Fitting a nanobody to a DUF4406 protein

How do you grip a surface where greasy and charged side chains sit side by side? This site on a DUF4406 domain-containing protein, from an unclassified Caudoviricetes phage, mixes methionine, leucine and aromatic rings with arginine, glutamate and small hydroxyl groups, spread over helices and loops. A binder has to cover the nonpolar parts while leaving the polar ones with a partner or access to water.

The target sequence: MIIYLAGKITGNPEYRKQFAAAKAELEAEGHIVLNPAELPEGMSPAAYMRICFAMIDTADELRVIRGWERSSGATLEVPYCIYIGKPVRNVYGQRVGVGVE

The starting nanobody: QVQLQESGGGLVQPGGSLRLSCAASGSLSGLYVMGWYRQTPGNQRELVATISRTGFRHYADSLKGRFTISRENAENTVYLQMNSLKPEDTAIYYCKYNSLGRDFNIHEYWGQGTQVTVSS

Here is the predicted structure of the unmutated complex.
């Protein structure tokens, strides 16, 4: 599968380690990983969001990294995926959240 | 511009219940999420619950089953029902609104907070 990783990058000194570990584990399972933590530094927040949403549209599934709930970006990416019918799981493969009422 | 007004906090005994309200004013459009976060002195704000425009809900694992987030569409109001309250739930509870503009800028607004105190 093609998997997009969502999590807190801004203000998270551990983000490189967290995203790299998740990517390595998923690649060992034979997945292709779209990792926003590998994007170049120095772009505007909007530029990152444009690229990240394009990655999400390309991916088969979104996986959240622990602490994603504190990320303004990830907390929008998750409900976007739910709305377009794209699976959202944690790094252990468990589904995230409760469906639409 | 979005403005958030919280209400419903207060003092309650352990095992009691409270219902927090967050009324949003202004134009709510596009992709957005509303939610509740809480903060104790010296700590970061931690997630309690979120609800998206379309009703998708997410809860912090540690609070699962005791708290329920809901929304009243006609009033742009989000509620947090807190049951089986424990002293550890004592905190300032903040409402948050987070949205993505068509230009891909994120817009983030916080309420002023409402104090919840769980003590005998």
């Amino acid at each position: 599968m093609i998997i997009y990783l969502a999590g807190k990058i801004t203000g998270n000194p551990e983000y490189r380690k967290q995203f790299a570990a998740a990517k390595a584990e998923l690649e060992a399972e034979g997945h292709i990983v779209l990792n926003p933590a590998e994007l170049p530094e120095g772009m505007s927040p909007a530029a990152y969001m444009r690229i990240c949403f394009a990655m999400i549209d390309t991916a088969d599934e979104l996986r959240v990294i622990r602490g994603w709930e504190r990320s303004s970006g990830a907390t929008l990416e998750v409900p976007y995926c739910i709305y377009i019918g794209k699976p959202v799981r944690n790094v252990y493969g468990q589904r995230v959240g409760v469906g639409v009422e | 511009q979005v403005q958030l007004q919280e209400s419903g906090g207060g003092l309650v005994q352990p095992g009691g219940s409270l219902r927090l309200s967050c009324a949003a004013s202004g134009s709510l459009s596009g992709l957005y999420v509303m939610g509740w976060y809480r903060q104790t002195p010296g700590n970061q704000r931690e997630l309690v619950a979120t609800i998206s425009r379309t009703g998708f809900r997410h809860y912090a694992d540690s609070l699962k089953g005791r708290f329920t987030i809901s929304r009243e569409n006609a009033e742009n109001t989000v509620y947090l029902q807190m049951n089986s309250l424990k002293p550890e739930d004592t905190a300032i509870y903040y409402c948050k609104y987070n949205s993505l503009g068509r230009d891909f800028n994120i817009h983030e607004y916080w309420g002023q907070g409402t104090q919840v105190t769980v003590s005998s």

All structures here are predicted, and every binding outcome is computed from their interfaces, with nothing measured. Residues are numbered sequentially along each chain, without an antibody numbering scheme. The nanobody meets the target with its three variable loops, CDR1 to CDR3, and a little of its framework. Each variant is made from the running best and compared with it, beginning with the starting design.

Is S52R, in CDR2, predicted to help or hurt? It hurts badly. The binder's S52 sits against target P79, and with arginine there the model finds no reliable binding arrangement. A long, charged side chain probably has too little room beside the proline ring.

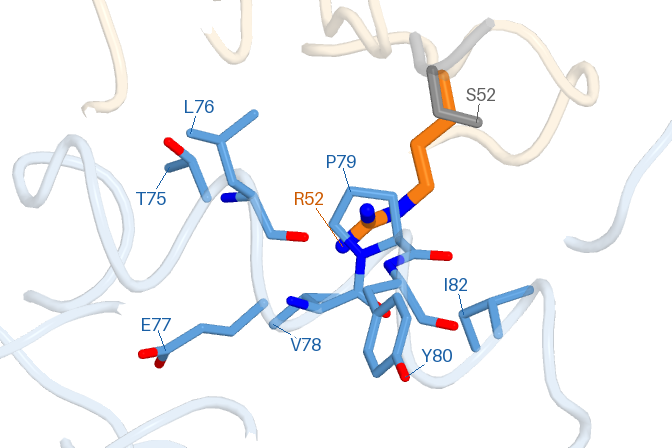
S52R laid onto the earlier pose near target T75, L76 and P79, with the old side chain gray, the new one orange and target residues blue. These views use one predicted model apiece and draw its polar contacts as dashes; the text goes by what most predictions agree on, which may be fewer bonds.

Does pairing F56G in CDR2 with F104L in CDR3 enhance predicted binding? No, it greatly reduces it. F56 lies against target V78, I82 and the V96 to V98 loop, while F104 covers target A46, M49, R50 and F53. Without these rings, the complex cannot be modelled with confidence. Lost nonpolar surface is a likely cause, though the two substitutions cannot be judged separately.

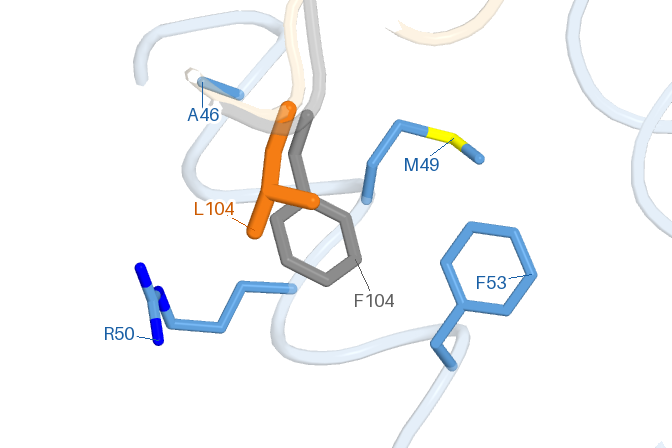
F104L with target A46, M49, R50 and F53.

Where does the CDR3 pair K96D and S99R belong: stronger binder, weaker binder or no change? Weaker binder, by prediction. The old residues only graze target S72 and L76, respectively. The variant docks differently, with D96 forming a salt bridge to target R89 and R99 finding no consistent partner. A new charge pair does not guarantee a better interface.

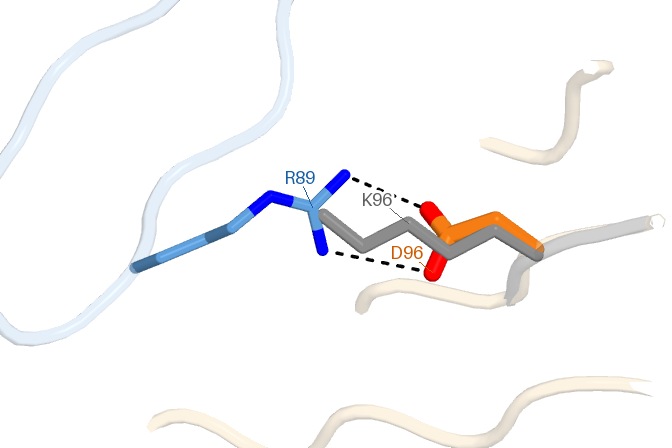
K96D near target R89, with the old binder laid onto the new pose.

What verdict would you give L31V, in CDR1? Strongly unfavourable: predicted binding drops sharply. L31 nestles against target F53, L76 and Y80, and the valine version has no dependable placement. Valine is also nonpolar, but it is shorter and branches nearer the backbone, so it may fail to reach this patch.

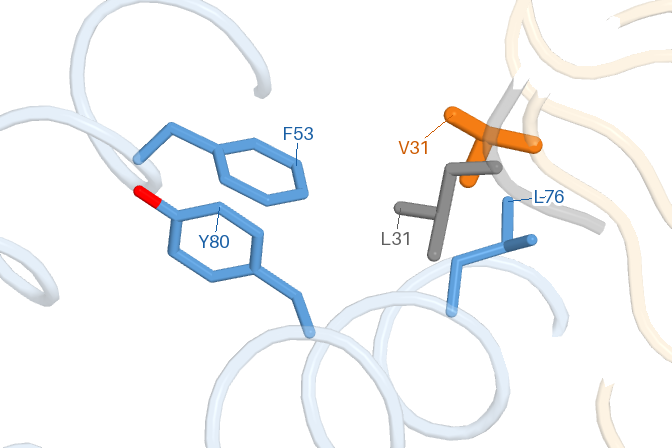
L31V with target F53, L76 and Y80.

Should we expect N98K, in CDR3, to help or hurt? It hurts a great deal in the model. The binder's N98 hydrogen bonds to target T75 and the backbone of S72, and rests against L76. Lysine leaves the docking uncertain, perhaps because it brings extra length and an unpaired charge into close quarters.

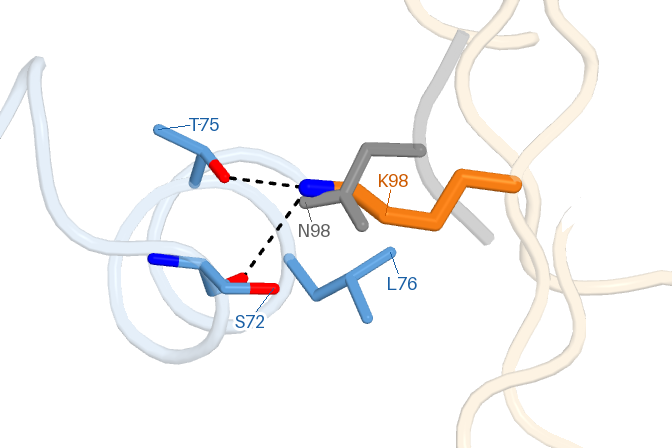
N98K with target S72, T75 and L76.

Do R57H in CDR2 and F104E in CDR3 together enhance binding? No, the predicted loss is large. R57 makes a salt bridge with target E101 and a backbone-to-backbone hydrogen bond with target V98. Histidine is poorly suited to keeping that bridge, and glutamate puts a charge where F104 covers target M49 and F53. No convincing complex emerges, and either change could be responsible.

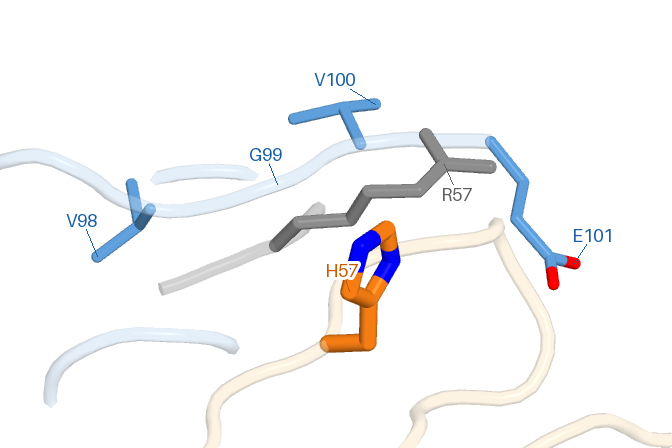
R57H with target V98, G99, V100 and E101.

Into which bin does V33E, in CDR1, fall: stronger, weaker or unchanged? Much weaker, as computed. V33 makes only light contact with target T75 and L76, yet the glutamate variant has no trustworthy pose. Neither of those neighbours can balance a negative charge, which may make it costly to bury.

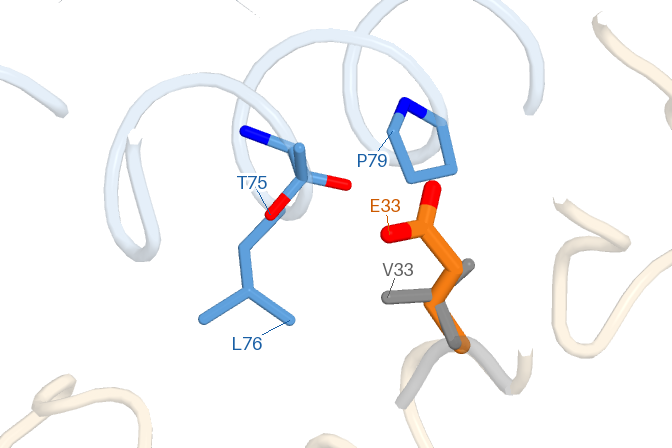
V33E laid onto the earlier pose near target T75, L76 and P79.

What is the verdict on F56L? Unfavourable, with predicted binding going down. Leucine keeps target I82 and picks up P79, but gives up V78 and the V96 to V98 loop. Next door, the binder's R57 switches its backbone hydrogen bond from target V98 to G99. The broad ring seems to bridge helix and loop in a way leucine cannot.

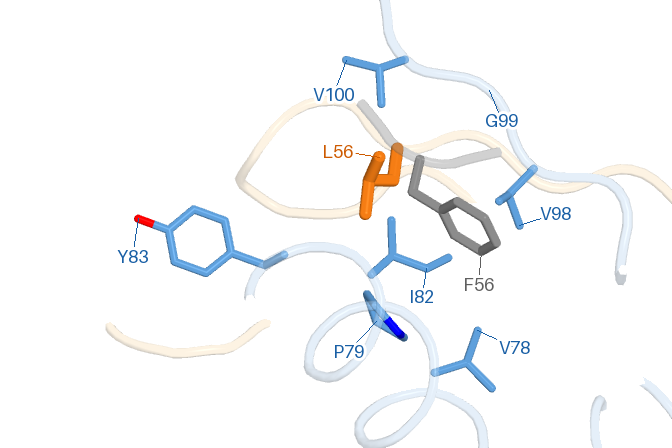
F56L with target V78, P79, I82 and V98.

Does N98I help or hurt the modelled binding? It helps. Isoleucine lies against target S72 and L76, giving up asparagine's hydrogen bonds, and the framework's Y37 also loses its bond to the backbone of target E69. Those bonds may have earned little, since polar groups must shed water to form them. Alongside the lysine result, this suggests a spot for a compact, nonpolar side chain. N98I enters the running best.

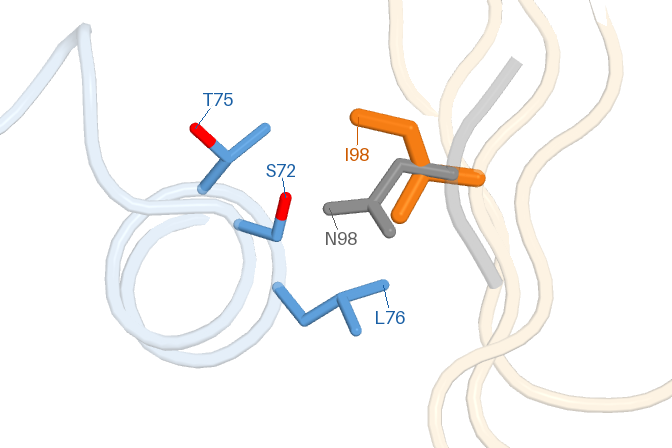
N98I with target S72, T75 and L76.

Does H58W, in CDR2, enhance binding? Yes, the prediction improves. Histidine touches target W68 and hydrogen bonds to E69. Tryptophan drops that bond but spreads across target W68, E69, T75 and P79. Elsewhere, R57 settles against target V98, while the binder's V33 and T54 lose contact with target T75 and Y83, respectively. The larger ring's coverage plausibly outweighs the losses, and H58W is carried forward.

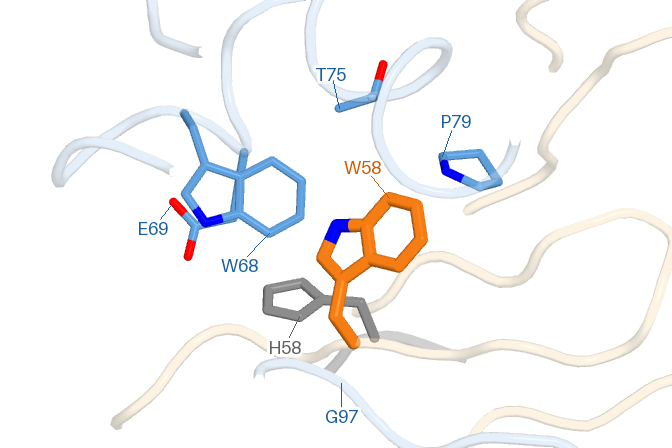
H58W with target W68, E69, T75 and P79.

How would you sort S99G together with F104Y: stronger, weaker or no change? A stronger predicted binder. Glycine skims target L76 just as serine does, and tyrosine covers the same target A46, M49, R50 and F53 as phenylalanine. Nearby, V33 regains target T75 and I98 closes on target S72, while V33 and W58 leave target P79. These shifts do not reveal which substitution matters. Both join the running best.

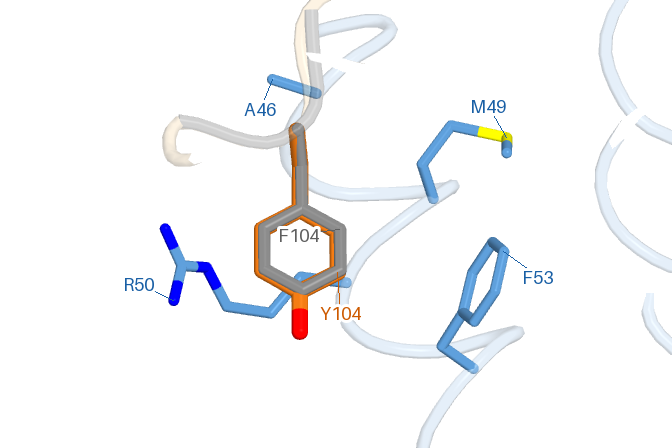
F104Y with target A46, M49, R50 and F53.

What verdict does V33K earn? Very unfavourable, with a steep fall in computed binding. V33 now rests on target T75, and lysine leaves the model unsure where the nanobody belongs. Both signs of charge have fared poorly here, suggesting that length or charge itself is the problem.

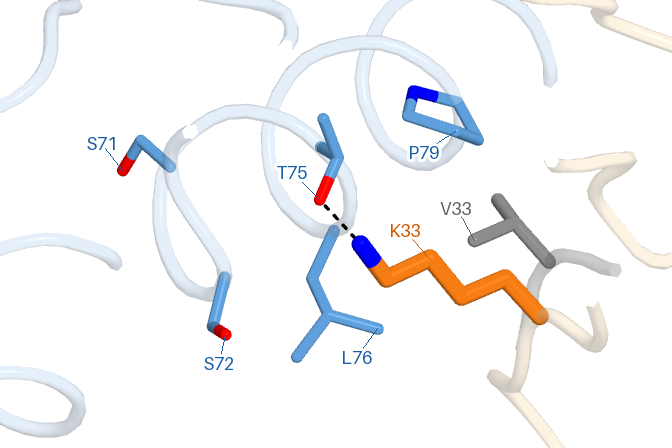
V33K with target S72, T75, L76 and P79.

Does the reversal Y104F help or hurt? Neither: predicted binding is about the same. Both rings cover target A46, M49, R50 and F53, so the hydroxyl looks dispensable. That points to S99G as the likely source of the earlier gain, perhaps by letting CDR3 bend more comfortably. The running best keeps Y104.

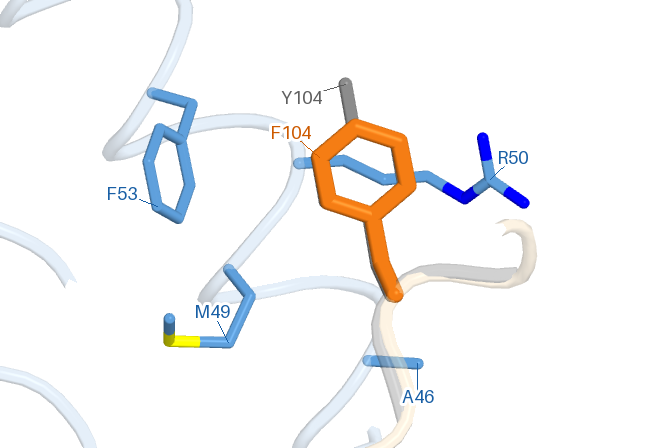
Y104F with target A46, M49, R50 and F53.

Does V33S enhance modelled binding? No, it reduces it. Where valine sits firmly on target T75, serine only brushes T75 and L76. The penalty is milder than for glutamate or lysine. One reading fits all three: this space suits a small nonpolar group, which serine underfills and long, charged residues disrupt.

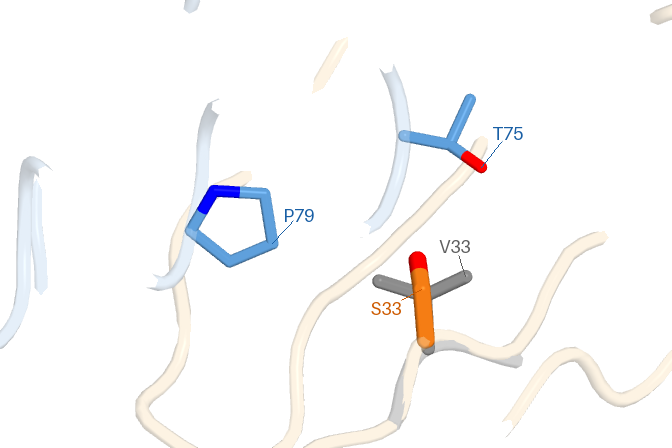
V33S with target T75 and P79.

Is the combination of F56I and Y104R stronger, weaker or unchanged? Far weaker in the prediction. I56 trades target V78, G97 and V98 for P79 and Y83, keeping I82. R104 keeps target A46 and R50 but loses M49 and F53, and brings its positive charge close to that of R50. The binder's L31 also comes away from target L76, P79 and Y80. Despite some new contacts elsewhere, several nonpolar patches are disturbed, and the blame cannot be divided.

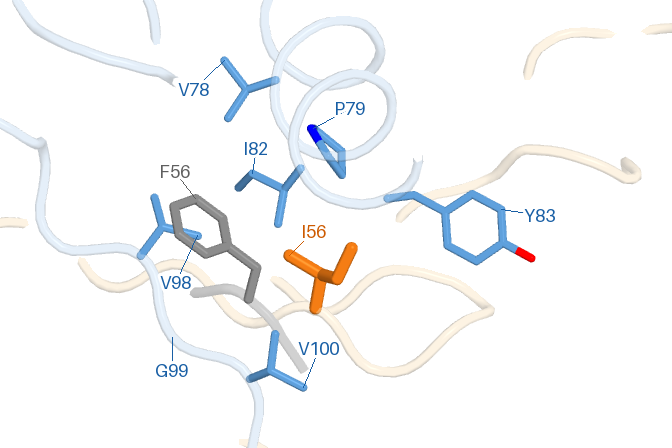
F56I with target V78, P79, I82, Y83 and V98.

What verdict suits Y32F, in CDR1? Neutral, as predicted binding is essentially flat. Either ring makes only glancing contact with target L76, so the hydroxyl probably contributes little to the interface. Y32 stays.

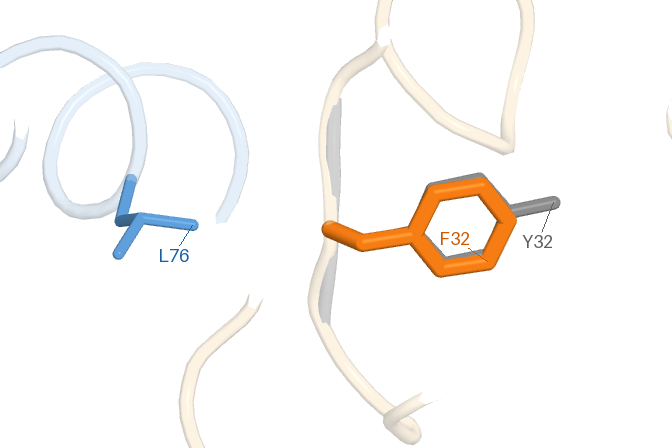
Y32F with target L76.

Is N105L, in CDR3, expected to help or hurt? Neither. Leucine turns a faint contact with target A46 into a fuller one, but alanine may offer too little surface for this to matter. The running best retains N105.

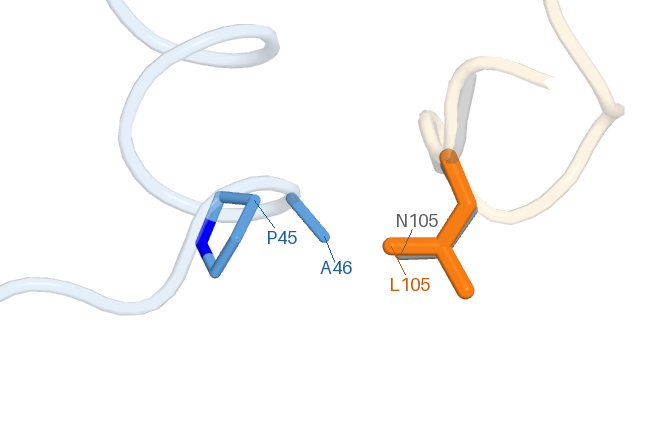
N105L with target P45 and A46.

Does Y104E enhance binding? No, it is predicted to reduce it severely. Glutamate forms a salt bridge with target R50 and still touches A46, but abandons M49 and F53, while the binder's L100 loses target L76. Even a complementary charge appears to be a poor exchange for a ring covering this helix.

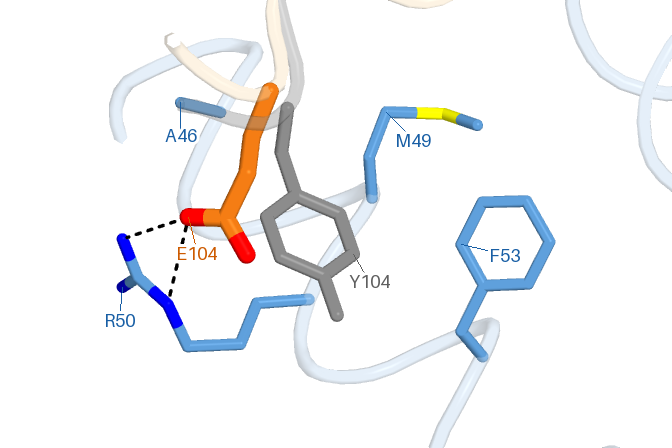
Y104E with target A46, M49, R50 and F53.

The overall best design carries N98I, H58W, S99G and F104Y. Its interface is modelled confidently, and it is predicted to bind far better than the starting nanobody.

Its sequence: QVQLQESGGGLVQPGGSLRLSCAASGSLSGLYVMGWYRQTPGNQRELVATISRTGFRWYADSLKGRFTISRENAENTVYLQMNSLKPEDTAIYYCKYIGLGRDYNIHEYWGQGTQVTVSS

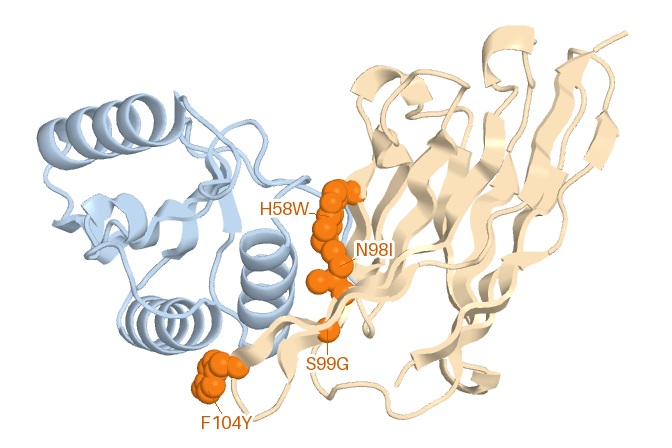
The whole final complex, with the target pale blue, the binder pale orange and side chains that differ from the start as orange spheres.

For this target, the predictions favour broad nonpolar coverage, with aromatic rings at three binder positions. F56 spans target V78, I82, G97 and V98. W58 covers target W68, E69 and T75. At binder position 104, tyrosine or phenylalanine covers target A46, M49, R50 and F53.

Between the rings, they favour aliphatic side chains of matching size. L31 reaches target F53, L76, P79 and Y80, V33 rests on target T75, and I98 fits against target S72 and L76. The binder's L100 and I106 also meet target L76, though neither was varied. The small S52 suits the space beside target P79, and glycine appears useful at binder position 99. Polar contacts persist from the backbone of binder R57 to target V98 and from binder E108 to target S72, while the changes tried at binder positions 32 and 105 make little difference.

The predictions argue against shortening L31, swapping F56 for a smaller side chain, making V33 polar, or placing long, charged residues at binder positions 33, 52 and 98. They also warn against trading the ring at 104 for a charge, even one that pairs with target R50.